# Substitutions in a minibinder against RimP

The target is ribosome maturation factor RimP from Lactobacillaceae.

Target sequence: MSELTDKVAKLIAPIISDFKDINLFDIDFNKEGSDWYLHVYVDKNGGISVDDCALISDQISTKLDGYPDLIETAYYLDVSSPGAERVLKTENSLNQSINKYVHVSLYQKINGKKEFEGYLTQVNKNDLVIEYLDKGRQKKLSFNRPDIAQIRLAIDFSKLG

Starting binder sequence: MLSEEELMIIYREVIRFAIKNRASKEEVEDLMKKILEEFKDDPNEERLAFIFRLILRNLYRRR

The predicted pose of the binder on its target:
Amino acid sequence: MSELTDKVAKLIAPIISDFKDINLFDIDFNKEGSDWYLHVYVDKNGGISVDDCALISDQISTKLDGYPDLIETAYYLDVSSPGAERVLKTENSLNQSINKYVHVSLYQKINGKKEFEGYLTQVNKNDLVIEYLDKGRQKKLSFNRPDIAQIRLAIDFSKLG
Amino acid sequence: MLSEEELMIIYREVIRFAIKNRASKEEVEDLMKKILEEFKDDPNEERLAFIFRLILRNLYRRR
Repeated sequence: MSELTDKVAKLIAPIISDFKDINLFDIDFNKEGSDWYLHVYVDKNGGISVDDCALISDQISTKLDGYPDLIETAYYLDVSSPGAERVLKTENSLNQSINKYVHVSLYQKINGKKEFEGYLTQVNKNDLVIEYLDKGRQKKLSFNRPDIAQIRLAIDFSKLG
Repeated sequence: MLSEEELMIIYREVIRFAIKNRASKEEVEDLMKKILEEFKDDPNEERLAFIFRLILRNLYRRR
């Protein structure tokens, strides 16, 4: 909790109230890698749509443009539902994601990298395995679970023409 | 047909692509064109086009 997120919450509350059945779930302001993010988490009874998130984001962004001194650092606005990140926190969610494309972030760099993407092929007691193509070659990476900061669903953009 | 889950993932991943790569507006527009072409016969293509316009306004608006 911070004074900044309280101020943002008050500022955007009228915007949120204009959307039927949408609730502000949480606001978070943090640094991820080299970039600051203002996360506005919203939820809707029956499920929030991507259209809702995009429209709310546009209105919040417009509102924040009127208060350029409120957040002094450069930042990115992210309006989403609590489940939109598709973070895989449970054994069930991990097992259901076998053969799906994932993004893995680590607490500490390995070989100069903290973030990896690939297809989740194994969910073991102590580690997870992803497989990916690197310059046409199939490669495999295993991550010890304690080293993993986050694992979530992602999209393999290399499959686009 | 694109599912709601797939639409949400595309929405978030396009934003991440732009941020992680310090992408220009043109680079993001090129990615968006490729995605729209991939789904040109999908009933939800119009929804993707709409949210893509909102993404561009958010990312390349002065702050």

All structures and outcomes here are computational predictions, untested by experiment.

## Charged contacts around the interface

The first mutant, R47Y, replaces a binder arginine in helix 3 that forms a salt bridge with target D51. Computed binding goes down relative to the starting design, which remains the baseline. The mutant cannot be placed reliably on RimP, suggesting that the charge pair helps position helix 3.

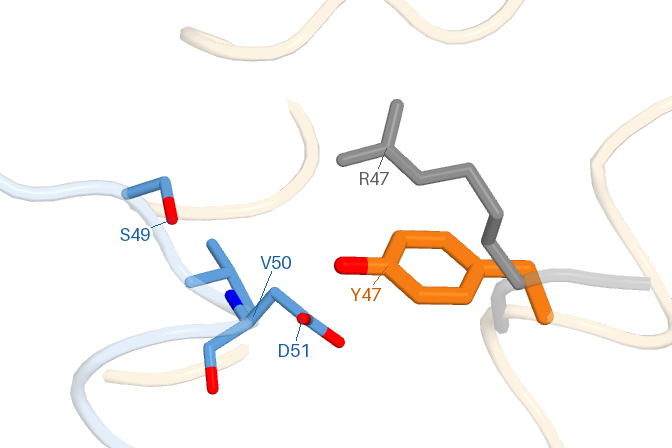
R47Y near target S49, V50 and D51, with the old side chain in gray, the new one in orange and target residues in blue. Each close-up shows one of several predicted models, with close polar atoms joined by dashes; some don't hold up in repeat predictions, and the text doesn't count them.

E5K and R22M alter a glutamate paired with target R86 and a loop arginine that engages target S34 and D35. This mutant is predicted to bind more weakly. K5 only grazes the like-charged R86, and M22 finds no lasting partner. Either lost salt bridge could be responsible.

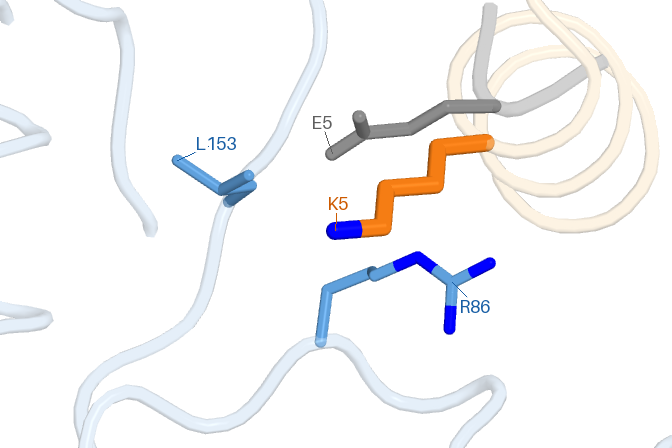
E5K beside target R86 and L153.

R16S removes an arginine that pairs with target E85 and lies against R152, while L59H changes a residue at the fringe of target Y76. Predicted binding is reduced. S16 makes no stable contact and H59 stays marginal, so the missing arginine is the likelier cause.

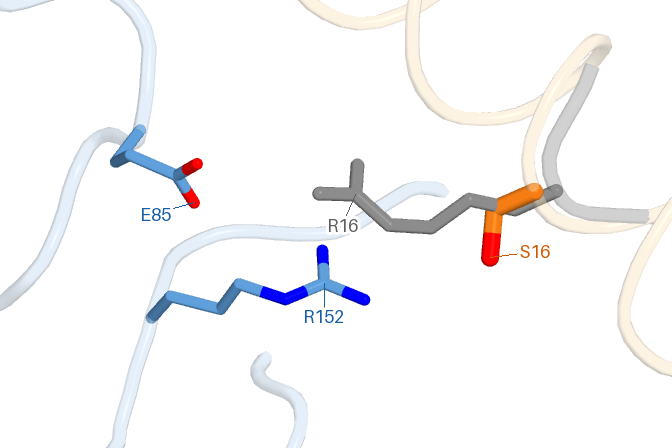
R16S with target E85 and R152.

## The middle of helix 1 and its surroundings

Binder R12 forms salt bridges with target D78 and E85 and a hydrogen bond with S80, and binder I51 rests on target V50 and A54. With R12K and I51V, computed binding goes up, and this mutant becomes the baseline. K12 retains the salt bridges, V51 keeps the same partners, and binder E4 now reaches target S49 and the V50 backbone. The smaller side chains may let the helices settle better, although neither substitution is tested alone.

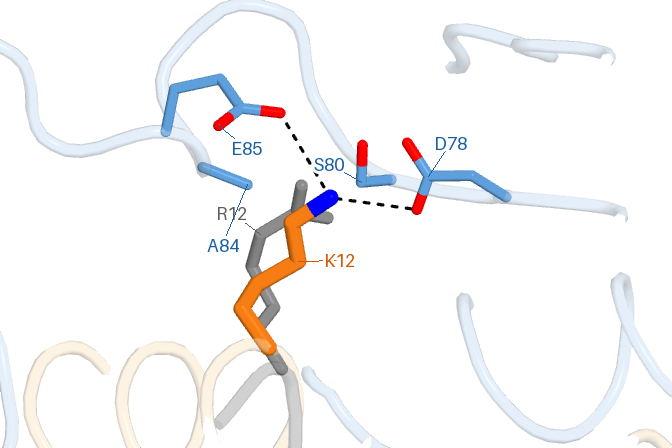
R12K among target D78, S80, A84 and E85.

E13I replaces a glutamate that pairs with target R152 and lies along A154, I155 and F157, close to the like-charged E117. The substitution is predicted to be deleterious. I13 touches only F157, and binder E5 loses target R86. The lost pairing and packing apparently outweigh any relief from repulsion.

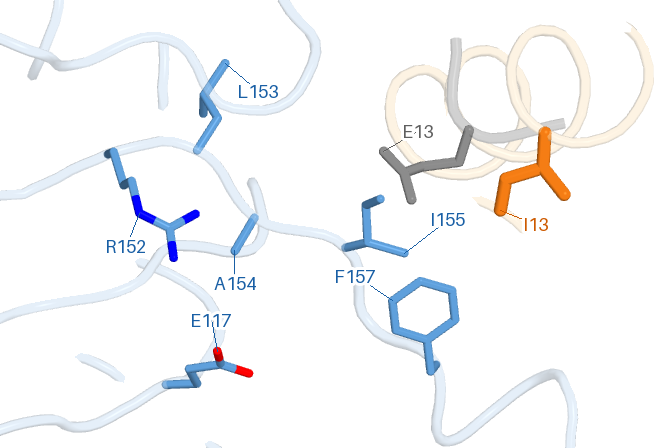
E13I with target E117, R152, A154, I155 and F157.

E4M, K12L and E13K change the residues facing the target's V50 backbone, D78/E85 pair and R152, respectively. Computed binding drops sharply, and no reliable binding geometry emerges. Leucine cannot balance the acidic pair and lysine would face an arginine, so charge mismatch is a plausible cause.

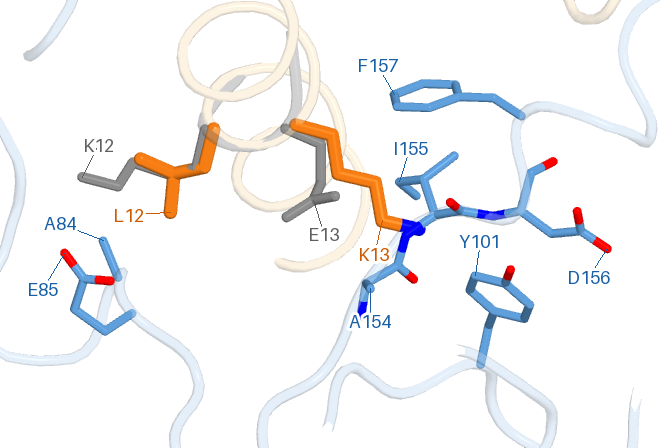
E13K and K12L, overlaid on the baseline pose, near target A84, E85, A154, I155 and F157.

Y11L removes a ring that covers target V50, C53 and A54 and hydrogen-bonds to the V79 backbone. The result is a poorer predicted binder. L11 keeps only V50, probably because it lacks the reach and hydroxyl of tyrosine.

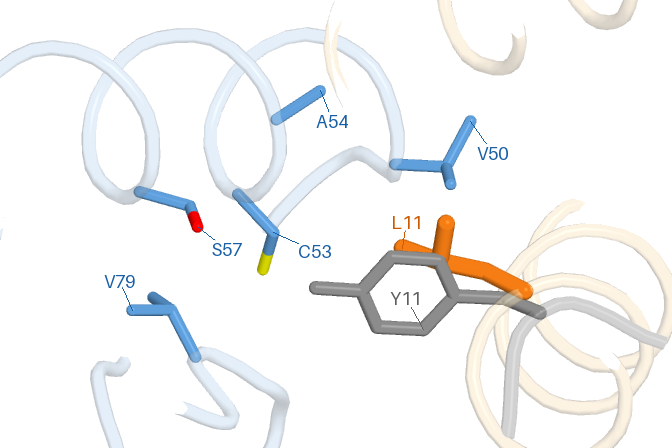
Y11L facing target V50, C53, A54 and V79.

## Helices 1 and 3 and the C-terminal loop

E5W, I19D and R57H alter a salt bridge to target R86, packing against target Y37 and Y76, and a salt bridge to target D58, respectively. Predicted binding is greatly reduced. W5 still lies against R86 and H57 hydrogen-bonds to D58, but neither forms a salt bridge, and D19 loses Y37. Weaker electrostatics and a carboxylate on an aromatic surface may both contribute.

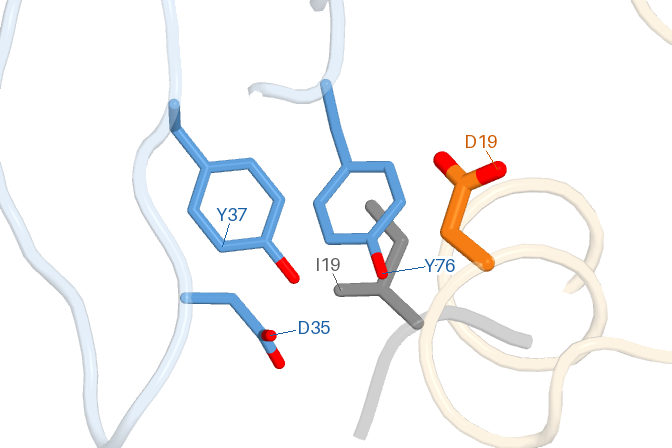
I19D beside target D35, Y37 and Y76.

Binder V51 sits on target V50 and A54, binder R57 pairs with target D58, and binder R61 engages target S61 and D65. The mutant combining V51M, R57K and R61Y is predicted to bind much more weakly. K57 preserves its salt bridge, but M51 loses A54, and Y61 disengages as binder R62 takes over its partners. A poor fit at position 51 or the loss of R61 could explain the decline.

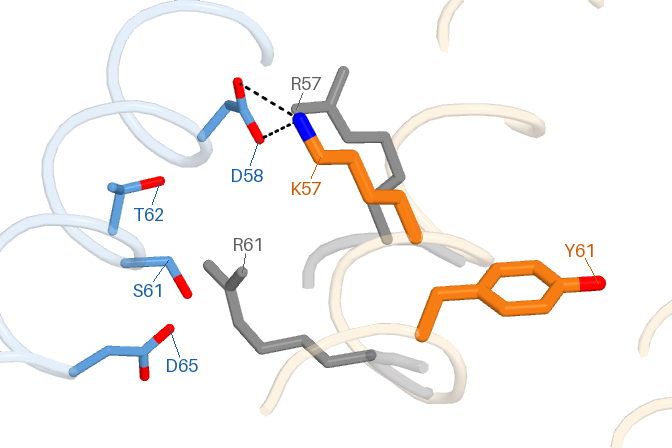
R61Y and R57K with target D58, S61, T62 and D65.

I9V shortens a side chain lying against target R86, L153 and I155. It comes with V14E, at the edge of target F157, and L59V, at a position with no regular partner. Together they are predicted to be strongly deleterious. The complex is too uncertain to assign contacts, but reduced packing and a new charge beside a nonpolar surface are possible causes.

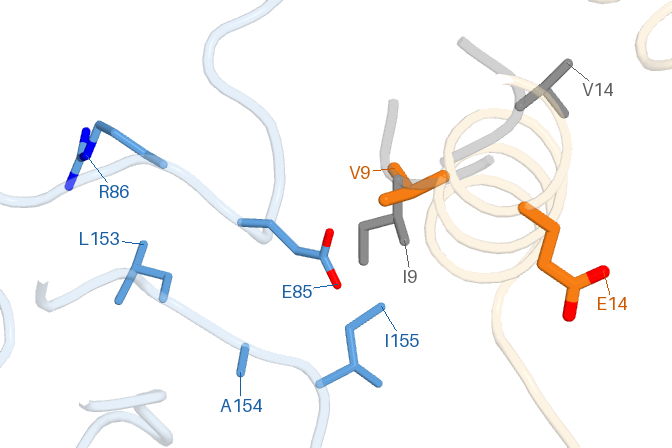
I9V and V14E with target R86, L153, A154 and I155.

E5D, N58D and L59F change the partner of target R86, an asparagine hydrogen-bonded to target S57, and the unengaged leucine. Computed binding goes down. F59 gains packing on target Y37 and Y76, but the shorter D5 loses R86, and binder D58 approaches the like-charged target D58. These electrostatic costs may exceed the packing gain.

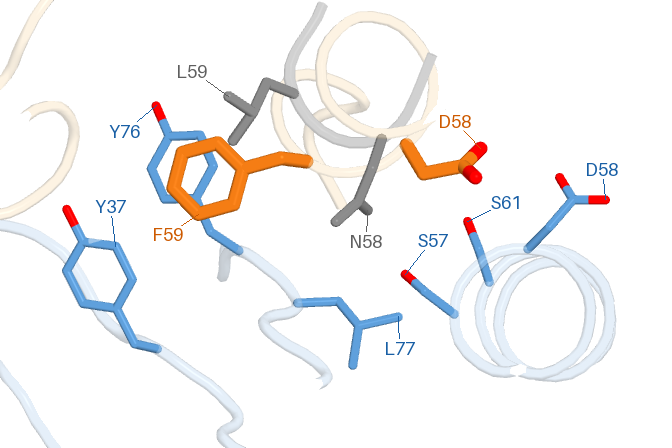
N58D and L59F near target Y37, S57, D58, S61 and Y76.

Y11F and V51L modify residues that share target V50 and A54, with the tyrosine also reaching C53 and the V79 backbone. This mutant is a far poorer predicted binder. F11 loses C53 and the hydrogen bond, and L51 loses A54, suggesting that this patch is sensitive even to conservative changes.

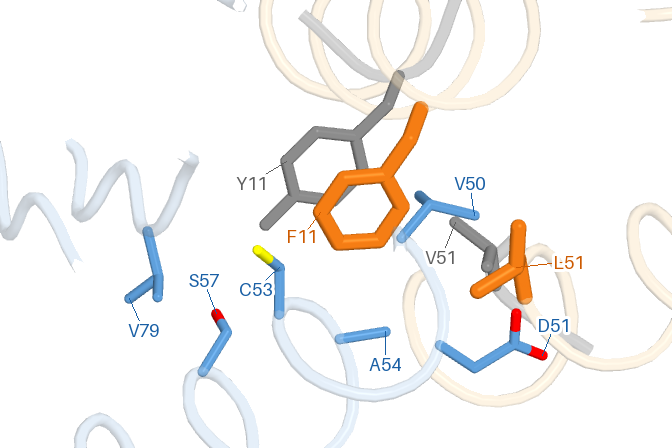
Y11F and V51L around target V50, C53, A54 and V79.

## The target's C-terminal segment and V50 patch

R22I removes the arginine contacting target S34 and D35, and L31I reshapes a helix 2 residue resting on target F157. Predicted binding is reduced. I31 keeps F157 and adds L160, whereas I22 has no persistent contact. As with R22M, the lost polar interactions are a likely cost.

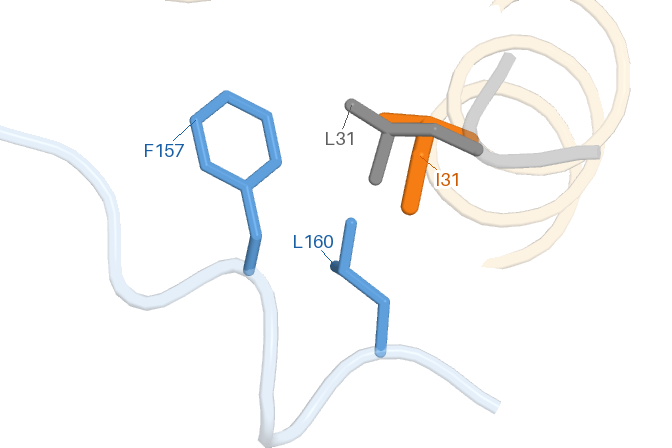
L31I against target F157 and L160.

Y11D puts a short acid in place of the tyrosine spanning target V50, C53, A54 and V79. The mutant is predicted to bind more weakly. Like leucine, aspartate retains only V50, which again points to incomplete coverage of this surface.

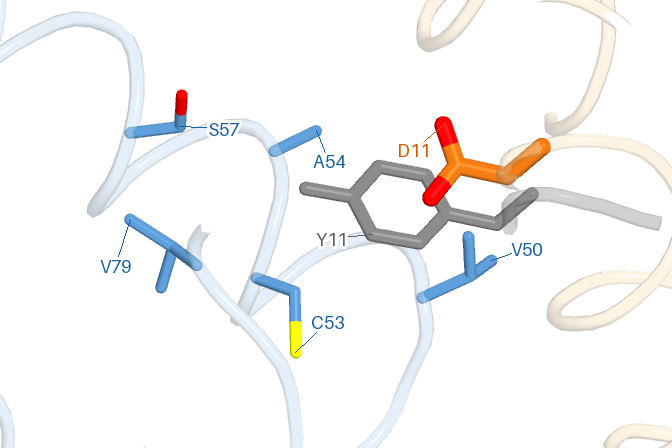
Y11D with target V50, C53, A54 and V79.

E4T and L31F alter the contacts with target S49/V50 and F157, respectively. Computed binding falls steeply. T4 merely brushes target I48, and although F31 stays on F157, binder E13 loses target A154 and I155. The missing hydrogen bond to V50 may matter, as may displacement by the larger ring.

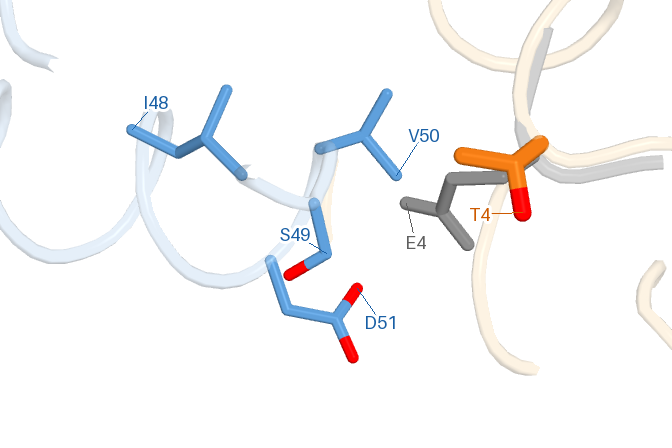
E4T near target I48, S49, V50 and D51.

I9F enlarges the residue lying against target R86, L153 and I155. Predicted binding is improved, and F9 joins the baseline. The ring keeps those partners and adds A154, while binder E13 gains a hydrogen bond to the target I155 backbone. Fuller packing here appears to outweigh the loss of the salt bridge between binder E5 and target R86.

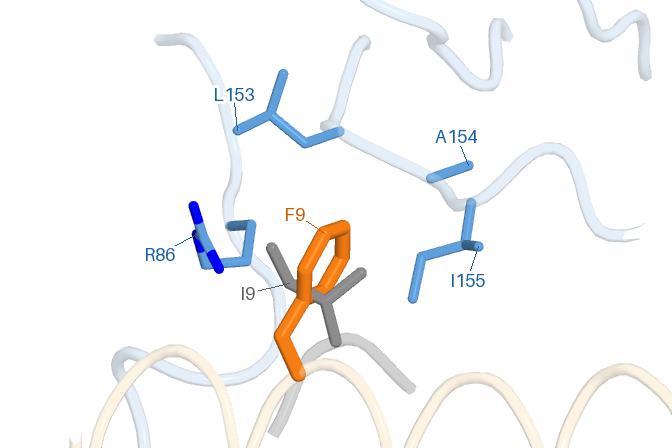
I9F among target R86, L153, A154 and I155.

## The target's D58 helix and the region around A84

Binder I19 contacts target D35, Y37 and Y76, and binder L54 contacts target A54, L55 and D58. Combining I19E with L54R is predicted to be strongly deleterious. R54 gains a salt bridge to D58 but loses L55, and E19 loses D35. The new charge pair seems insufficient to offset placing charges at these packing positions.

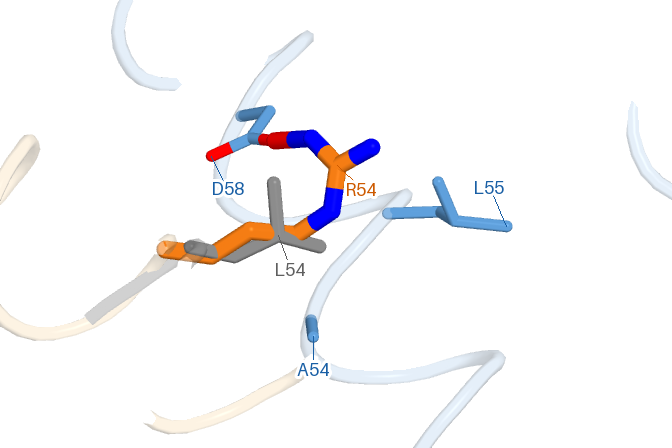
L54R beside target A54, L55 and D58.

Y11F, K12R and R61M change residues that now contact target V50/A54, D78/E85 and T62, respectively. The mutant is predicted to bind far more weakly. R12 maintains the salt bridges, but F11 and M61 disengage, and binder L7 and V51 lose packing on target V50 and A54, respectively. Loosening along this target helix is a plausible cause that cannot be assigned to one substitution.

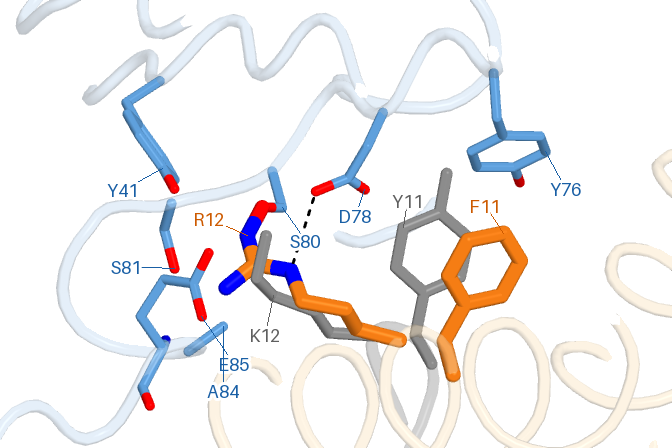
K12R and Y11F with target Y41, D78, S80, A84 and E85.

E6D changes a residue with no stable partner, M8L one nestled against target V50, C53 and A84, and N58D one hydrogen-bonded to target S57 and S61. This mutant is a better predicted binder, and all three substitutions are kept. D6 forms a salt bridge with target R86, binder E5 regains its own, and L8 preserves the methionine's contacts. Binder D58 disengages, and binder Y11 loses target V50 and A54. Stronger pairing around R86 may account for the gain, though the individual effects are unresolved.

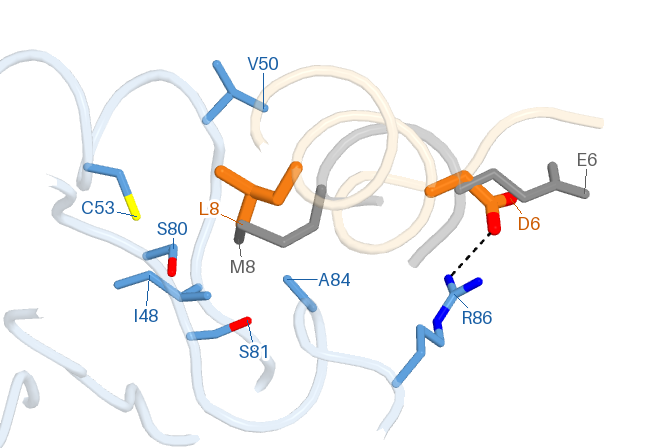
M8L and E6D near target V50, C53, A84 and R86.

## The complete interface

The best design carries E6D, M8L, I9F, R12K, I51V and N58D. It is predicted to bind much more tightly than the starting design, and its interface is modelled with confidence.

Final binder sequence: MLSEEDLLFIYKEVIRFAIKNRASKEEVEDLMKKILEEFKDDPNEERLAFVFRLILRDLYRRR

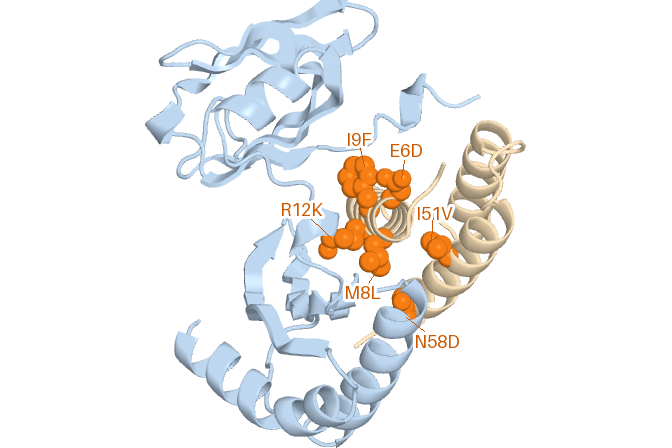
The final complex, with RimP in pale blue, the binder in pale orange and side chains that differ from the start as orange spheres.

The predictions favor a helix 1 that matches RimP's alternating charges: acids at binder positions 5 and 6 for target R86, lysine at 12 and arginine at 16 for the acidic patch around target E85, and glutamate at 13 for target R152. Binder E4 adds a hydrogen bond to the target backbone, while binder R22, R47 and R61 pair with target D35, D51 and D58.

For packing, the clearest predicted gain is phenylalanine at binder position 9, against target L153 to I155. Leucine at 8 and 54, isoleucine at 19 and valine at 51 are also favored, though only on evidence from combined substitutions. Tyrosine is preferred to leucine or aspartate at 11, but its lack of target contacts in the final design means that contacts may not fully explain this.

The predictions disfavor removing the charge at binder position 13 or 47. With less certainty about individual effects, they also disfavor uncharged residues at 12, 16, 22 and 61, charged ones at 14, 19 and 54, and leucine or methionine at 51.